Researcher: The target is GM21877 from Drosophila sechellia: MFDTRITSVFDDTLYPKDLQKRAIVDQRLHYDSSALATTGRGLTAPLREGKTEIPKARFDALDEVYKTLDLFLESNDFLAGKYLTIADFHVIAVLSSTILLRDVDATMYPKLAGWIQRIRRLPYYEEANGSRMSQVANFIKSKKYTIV

The starting nanobody, numbered sequentially, is: QVQLVESGGGSVQAGGSLRLSCAASGSVSNIILMGWFRQAPGKEREGVAALFKSAFFTYYANSVKGRFTVSLDNAKNTVYLQMNSLKPEDTALYYCAALALQRGPGGKVRVNRYWGQGTQVTVSA

Predicted complex (target, then binder):
């Protein structure tokens, strides 16, 4: 039923007017920018700077973010609740990059892994996202590093 | 604050094409989503197409799939709607819209919604 939600892209479904639902969406967007994106930059910035060693603790920090995202999905199909919101799109954009450095282990984070598949099966995802992901993958593939 | 200015509307015969533009200015780095809505006389406003800037997802209403294409020029902060094979039922006032993140007091993040003034599209039989 994702097609009917296109008409609400800027409307109440993707960014709800209900204050409790909106607060959850806002918190998920905040979590993305304050934890997921920051942790991801903690892995990619050293590579951009030409460093060949990345502390294990930075990968551990990303694992904790994956655990938290998995918990958000324990009783919900989407990050802020029952239905797709702008939080899902914002998070998958960052997560698609971090996965290239540290995959989401489906045995450890089964709800997060399931959610990734649901988002990737959206009819619009591959057309918009595929070229960008090839560039990110090529960047990461060109880098050699050890975890210390 | 984000300002949105639409252009490119006009009158065409059925089967024709138009390209709408929406230029964003102001605090554009915080925009996460841009898209197009339309409202025909006596009807509710409906979403037409949208594009997530950071994830490059696109959405299309079923009535325009295969005929309309949304795209983005990041350098100009401009979203386009290419409308092909136009039908009289596409006649409407077309609005550009954007969602942008905003940091409030204490570093809390929220989303602001912005609308353009609209541009008229008229498709004659």
């Amino acid at each position: 039923m994702f097609d009917t939600r296109i008409t609400s892209v800027f409307d109440d479904t993707l960014y709800p007017k209900d204050l409790q639902k909106r607060a959850i969406v806002d918190q998920r967007l905040h979590y993305d920018s304050s934890a997921l994106a920051t942790t991801g930059r903690g892995l990619t910035a050293p590579l951009r700077e030409g460093k060949t060693e990345i502390p294990k603790a930075r990968f551990d920090a990303l694992d904790e973010v994956y655990k938290t995202l998995d918990l958000f999905l324990e009783s919900n199909d989407f990050l802020a609740g029952k239905y797709l919101t702008i939080a899902d799109f914002h998070v998958i954009a960052v997560l698609s990059s971090t996965i290239l450095l540290r995959d989401v282990d489906a045995t450890m984070y089964p709800k997060l892994a399931g959610w990734i598949q649901r988002i990737r099966r959206l009819p619009y995802y591959e057309e918009a996202n595929g070229s960008r992901m090839s560039q990110v993958a090529n960047f990461i593939k060109s880098k050699k590093y050890t975890i210390v | 604050q984000v300002q949105l200015v639409e252009s490119g509307g006009g009158s065409v015969q059925a089967g024709g094409s138009l390209r709408l533009s929406c230029a964003a200015s102001g605090s554009v780095s915080n925009i996460i989503l841009m898209g197009w809505f339309r409202q025909a006389p006596g009807k509710e406003r409906e979403g037409v197409a949208a594009l997530f800037k950071s994830a490059f997802f696109t959405y299309y209403a079923n009535s325009v799939k295969g005929r309309f294409t949304v795209s983005l020029d990041n350098a100009k902060n401009t979203v386009y709607l290419q409308m092909n094979s136009l039908k009289p039922e596409d006649t409407a006032l077309y609005y550009c819209a954007a969602l942008a993140l905003q940091r409030g007091p204490g570093g809390k993040v929220r989303v602001n919604r912005y609308w353009g003034q609209g541009t008229q599209v008229t498709v004659s039989a």

Modeller: All structures and binding effects here are predicted, not measured.

Researcher: The first variant swaps the binder's Phe52 to Ser and Thr58 to Ile in CDR2, and Arg113 to Lys in CDR3. On the target, Phe52 rests on Ile86 and Phe89, Thr58 grazes Tyr124, and Arg113 hydrogen-bonds to Asp11's backbone near the like-charged Arg22. Would you expect a destabilised complex?

Modeller: No, predicted stability stays about the same, so the start remains the working design. Ser52 loses steady contact, but Ile58 makes a backbone hydrogen bond with target Tyr124, and Lys113 a salt bridge with Asp11. Gains and losses may cancel.

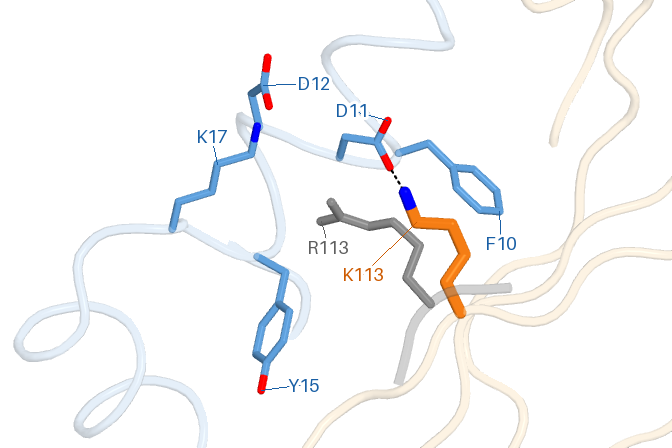
Arg113 to Lys near target Phe10 and Asp11, with the old side chain gray, the new one orange and target residues blue. Only one of the repeated predictions is pictured each time, with dashes for its possible hydrogen bonds; only those that persist from model to model count as bonds in the text.

Researcher: Summarise the consequence of Ala55 to Gly, Tyr59 to Lys and Arg113 to Asp. In CDR2, Ala55 touches target Ala93, while Tyr59 lies against Ile6, Phe89 and Tyr124.

Modeller: Enhanced predicted binding, and this becomes the working design. The pose shifts. Gly55 hydrogen-bonds to target Asn129, Lys59 lies along Val9, Phe10 and Tyr124 while bonding to Phe10's backbone, and Asp113 forms a salt bridge with Arg5. Complementary charge plausibly helps, though no swap is isolated.

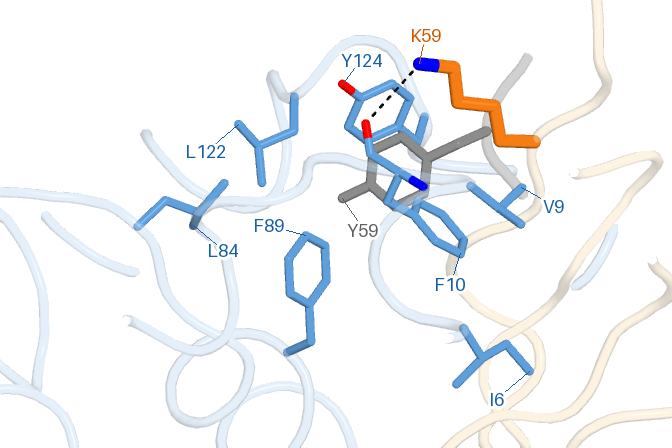
Tyr59 to Lys beside target Val9, Phe10 and Tyr124.

Researcher: Do Phe52 to Leu, Phe57 to Arg and Asp113 to Glu weaken or strengthen binding? Both CDR2 rings now touch target Phe10 and Phe89, with Phe57 also reaching Ile92, Tyr124 and Tyr125. Asp113 holds Arg5.

Modeller: They greatly weaken predicted binding, and no reliable pose emerges. Putting arginine's charge into that hydrophobic cluster is one likely cost.

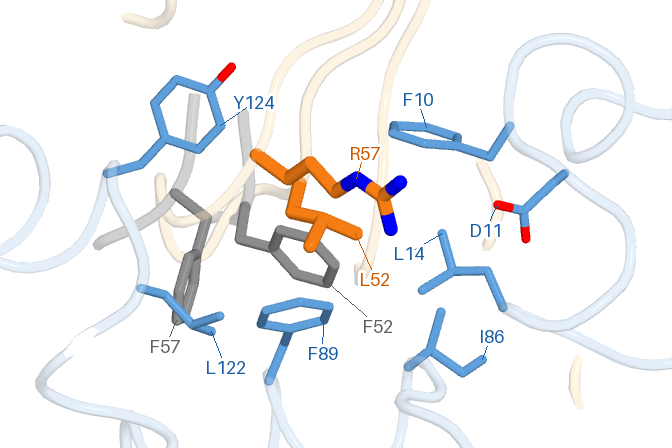
Phe57 to Arg and Phe52 to Leu near target Phe10, Phe89 and Tyr124.

Researcher: Would Gly55 to Asn, Thr58 to Leu and Leu101 to Val destabilise the complex? Gly55 bonds to target Asn129, Thr58 makes only glancing contacts, and CDR3's Leu101 touches Leu29.

Modeller: Yes, it is likely destabilised. Val101 adds target His90, but Asn55 loses the hydrogen bond and Leu58 hardly engages. Binder Phe56 also leaves target Ala93, Ser96 and Met133, suggesting that CDR2 sits less snugly.

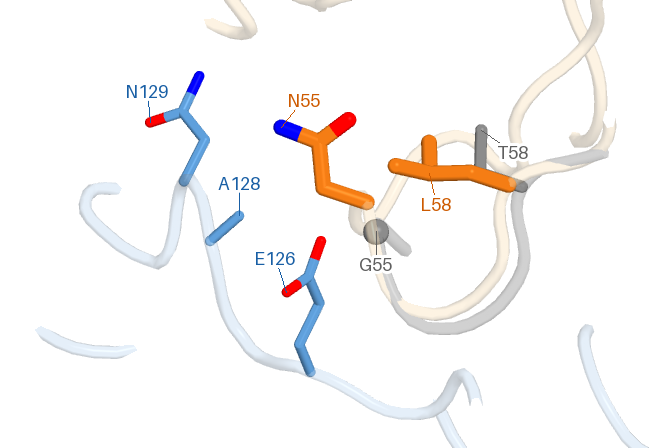
Gly55 to Asn and Thr58 to Leu near target Glu126, Ala128 and Asn129, with the old binder laid onto the new pose.

Researcher: Summarise Lys59 to Tyr with Arg103 to Tyr. Lys59 bonds to target Phe10's backbone, and CDR3's Arg103 only brushes His30.

Modeller: Essentially unaltered predicted binding, so neither is kept. Tyr59 still touches target Val9 and Phe10 but loses the hydrogen bond, while Tyr103 gains one to Ser33, perhaps compensating.

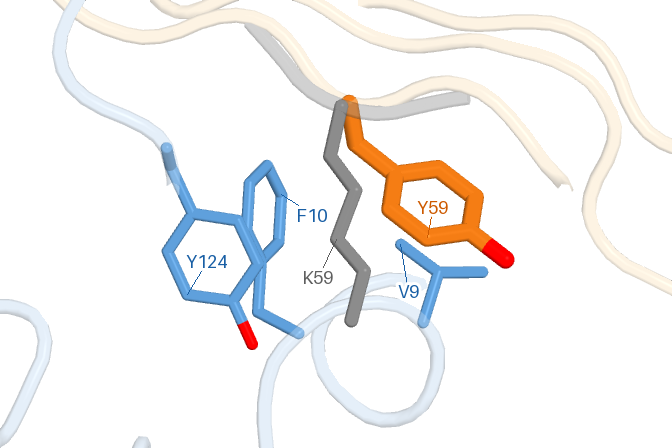
Lys59 to Tyr beside target Val9, Phe10 and Tyr124.

Researcher: Do Phe52 to Gln, Ala97 to Lys and Val109 to Tyr weaken or strengthen binding? Phe52 meets target Phe10 and Phe89; in CDR3, Ala97 touches Ile6 and Val109 touches His30.

Modeller: They sharply weaken it in the prediction, which finds no convincing pose. Polar glutamine and long, charged lysine probably suit those greasy sites poorly.

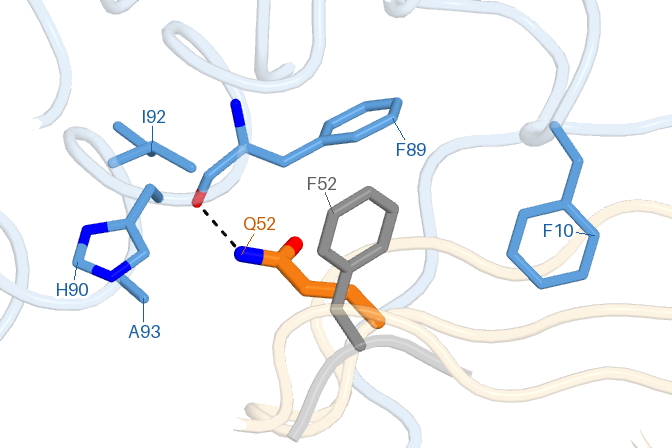
Phe52 to Gln near target Phe10 and Phe89.

Researcher: Would Leu99 to Ile and Leu101 to Phe, both in CDR3, destabilise the complex? Leu99 contacts target Ile6 and Ile86, and Leu101 contacts Leu29.

Modeller: Yes, predicted stability falls. Ile99 trades target Ile86 for Arg5, and Phe101 leaves Leu29 for Ser33 and His90. Exchanging hydrophobic partners for polar ones may outweigh the new hydrogen bonds elsewhere.

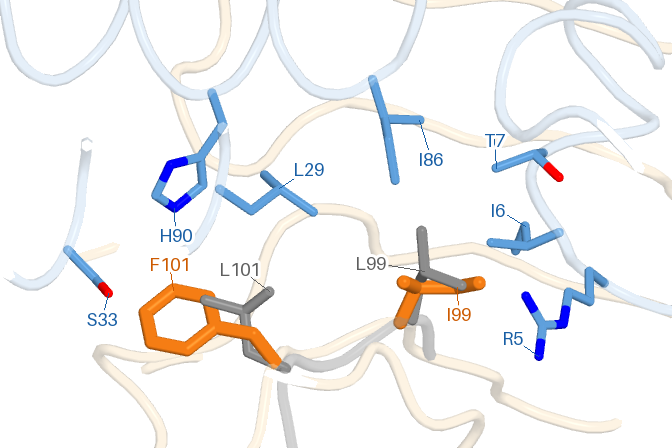
Leu99 to Ile and Leu101 to Phe among target Ile6, Leu29, Ile86 and His90.

Researcher: Summarise Phe56 to Leu with Thr58 to Ile. CDR2's Phe56 covers target Ala93, Ser96, Tyr125 and Met133, while Thr58 skims Phe10, Tyr124 and Glu126.

Modeller: Enhanced predicted binding, and both enter the working design. Leu56 keeps target Tyr125, Met133 and a backbone bond with Glu126. Ile58 presses against Glu126 and Ala128 and pairs backbones with Tyr124. Binder Gly55 and Leu72 add backbone bonds with target Ala128 and Asn129, so closer pairing along this target loop may explain the gain.

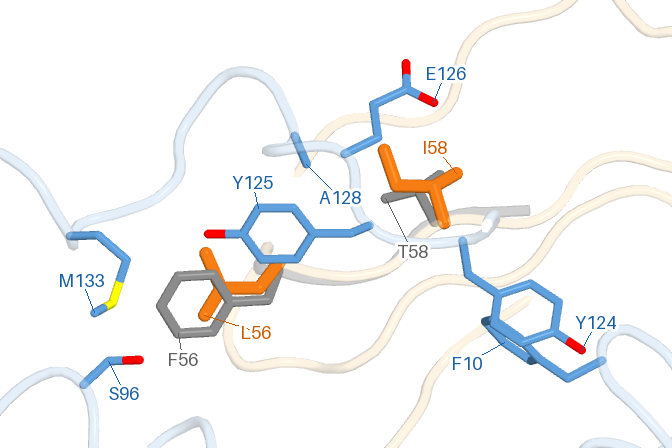
Phe56 to Leu and Thr58 to Ile along target Tyr124, Tyr125, Glu126 and Met133.

Researcher: Do Ile32 to Phe and Leu101 to Ile weaken or strengthen binding? CDR1's Ile32 touches target His90, and Leu101 touches Leu29.

Modeller: Neither; predicted binding is steady, and the pair is set aside. The larger Phe32 adds target Ile86 and Phe89, and Ile101 keeps Leu29. Lost contacts at Ala128 and Asn129 may offset that.

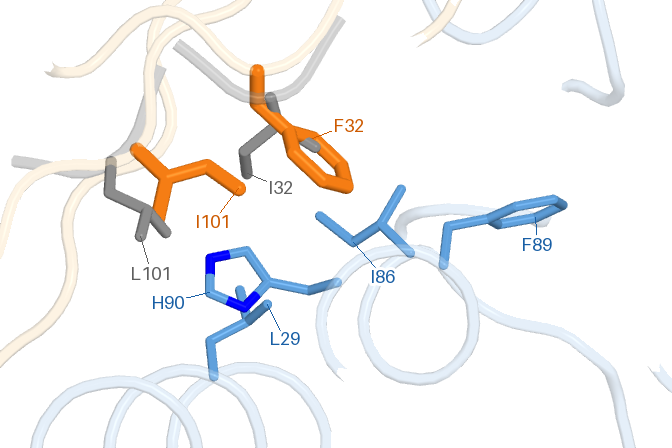
Ile32 to Phe and Leu101 to Ile near target Leu29, Ile86, Phe89 and His90.

Researcher: Would Leu51 to Glu, Phe52 to Pro and Leu99 to Asp destabilise the complex? CDR2's Leu51 grazes target Phe10 and Ala128, Phe52 meets Phe10 and Phe89, and Leu99 meets Ile6 and Ile86.

Modeller: Yes, severely, by prediction, with no dependable pose. Aspartate would face hydrophobic partners, and proline may distort CDR2.

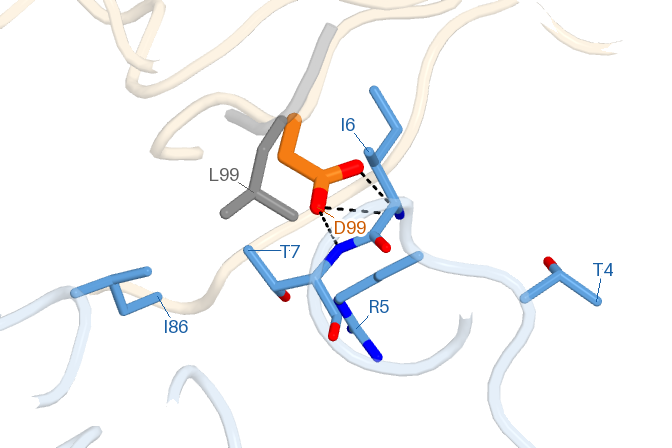
Leu99 to Asp near target Ile6 and Ile86.

Researcher: Summarise Ser54 to Ile with Leu56 to His. CDR2's Ser54 lightly touches target Ala93, Ser131 and Met133, and Leu56 rests on Tyr125 and Met133.

Modeller: Greatly reduced predicted binding. Ile54 settles on target Ala93, but His56 loses Met133, and contacts with Ala128 and Asn129 go. Histidine may be too polar here, though the contacts don't fully explain so large a drop.

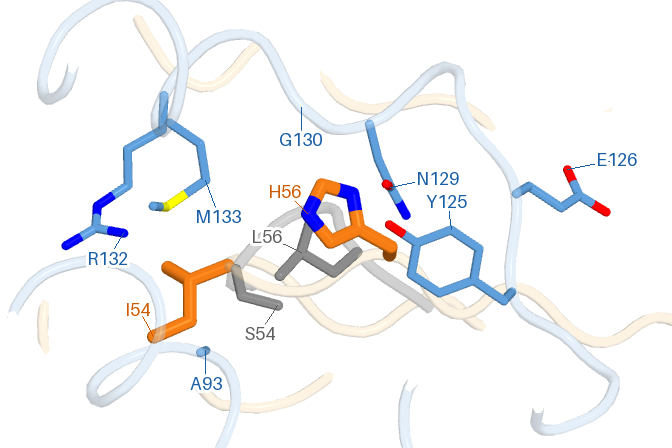
Leu56 to His and Ser54 to Ile near target Ala93, Tyr125 and Met133.

Researcher: Do Gly55 to Tyr and Lys59 to Leu weaken or strengthen binding? Gly55 pairs backbones with target Ala128, and Lys59 lies along Val9, Phe10 and Tyr124.

Modeller: They greatly weaken modelled binding. The pose shifts, Tyr55 merely brushes target Ala128, and Leu59 has no steady partner. Tyrosine may crowd glycine's spot, while leucine lacks lysine's reach and polar tip.

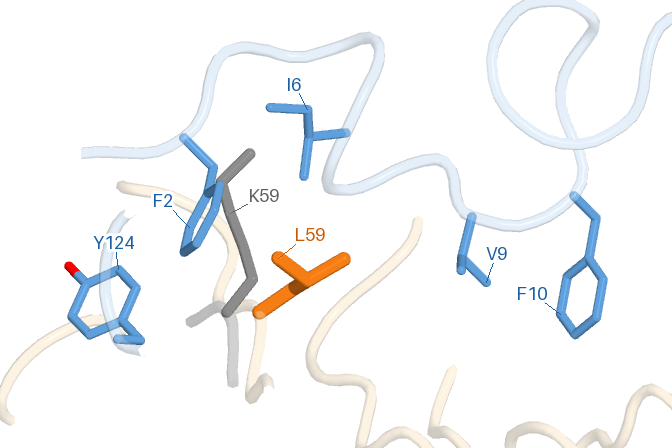
Lys59 to Leu near target Val9, Phe10 and Tyr124.

Researcher: Would Phe52 to Val, Gly55 to Asp and Ala98 to Leu destabilise the complex? Phe52 spans target Phe10 and Phe89, Gly55 bonds with Ala128, and CDR3's Ala98 grazes Ile6.

Modeller: Yes, it is likely destabilised. Val52 keeps only target Phe89, Asp55 loses the backbone bond, and Leu98 gains nothing. Valine seems too short to span both rings.

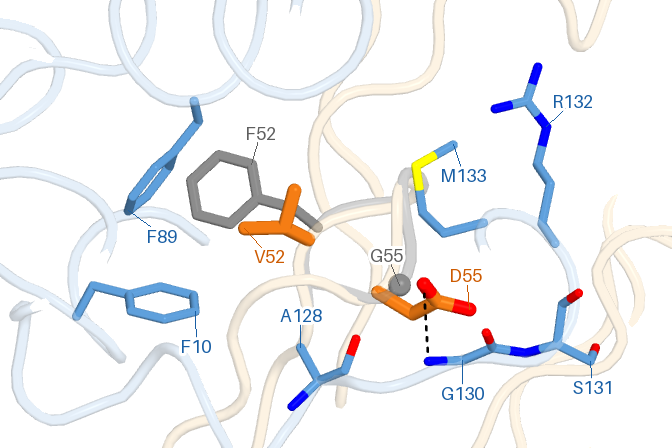
Gly55 to Asp and Phe52 to Val near target Phe10, Phe89 and Ala128.

Researcher: Summarise Ile32 to Phe, Leu101 to Ile and Arg103 to Tyr together. Ile32 touches target His90, Leu101 touches Leu29, and Arg103 brushes His30.

Modeller: Enhanced predicted binding, and all three join the working design. Phe32 and Ile101 make the same contacts as before. Tyr103 lays its ring against target Leu29, His30 and Ser33, and hydrogen-bonds to His90 and Leu29's backbone. The other two swaps were neutral without it, so Tyr103 appears decisive in this setting.

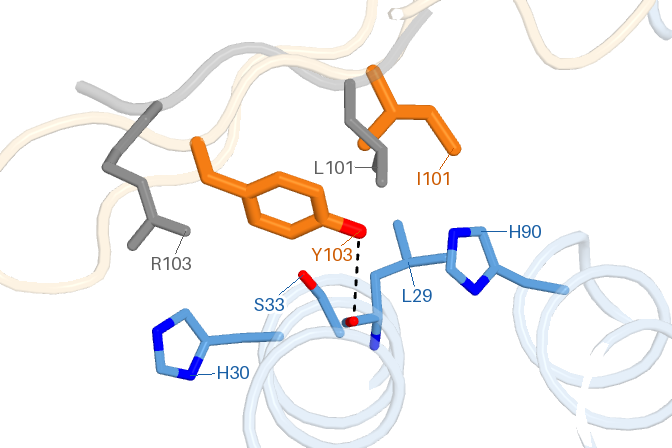
Arg103 to Tyr and Leu101 to Ile against target Leu29, His30, Ser33 and His90.

Researcher: Do Leu33 to Gln, Phe52 to Val and Leu56 to Ile weaken or strengthen binding? CDR1's Leu33 covers target Ile6, Thr7 and Phe10, Phe52 spans Phe10 and Phe89, and Leu56 meets Tyr125 and Met133.

Modeller: They greatly weaken predicted binding. Gln33 keeps only target Phe10, Val52 nearly disengages, and Ile56 trades Met133 for Ile92 and Ala93. Thinner hydrophobic packing is the likely cause.

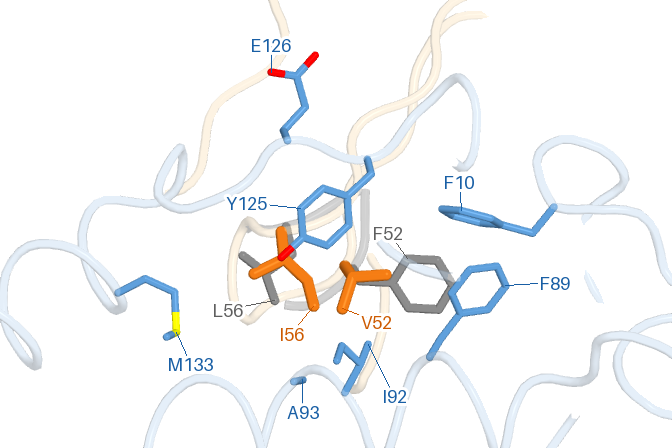
Leu56 to Ile and Phe52 to Val near target Phe10, Phe89, Tyr125 and Met133.

Researcher: Which design is best overall?

Modeller: The working design, carrying Phe32, Gly55, Leu56, Ile58, Lys59, Ile101, Tyr103 and Asp113. It is predicted to bind far better than the start, with moderate confidence in the interface: QVQLVESGGGSVQAGGSLRLSCAASGSVSNIFLMGWFRQAPGKEREGVAALFKSGLFIKYANSVKGRFTVSLDNAKNTVYLQMNSLKPEDTALYYCAALAIQYGPGGKVRVNDYWGQGTQVTVSA

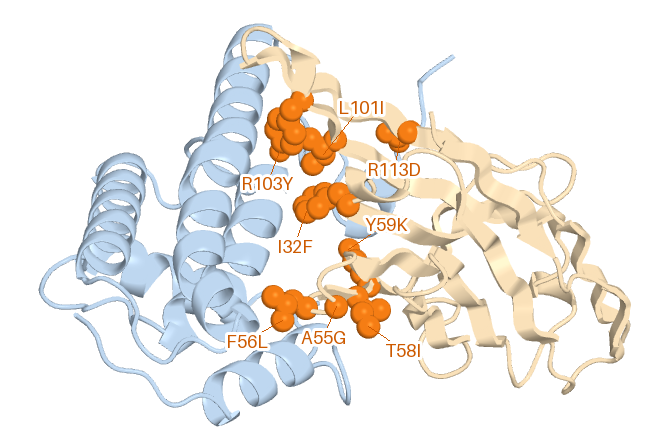
The final complex, with the target pale blue, the binder pale orange and side chains that differ from the start as orange spheres.

Researcher: What does this target want from a binder?

Modeller: The predictions favor hydrophobic cover for the target's helical face around Ile6, Phe10, Ile86 and Phe89: phenylalanines at binder positions 52 and 57, and leucines at 33 and 99. Along the target's Tyr124 to Asn129 loop, they favor backbone pairing, with Gly55, Leu56 and Ile58. Polar groups belong where they have partners: binder Lys59 at target Phe10's backbone, Asp113 at Arg5, and Tyr103 between Leu29 and His90.

They disfavor charged or polar residues in the hydrophobic patch, side chains at 55, and, in this pose, replacing Phe52. Because the swaps came in groups, these preferences remain inferences.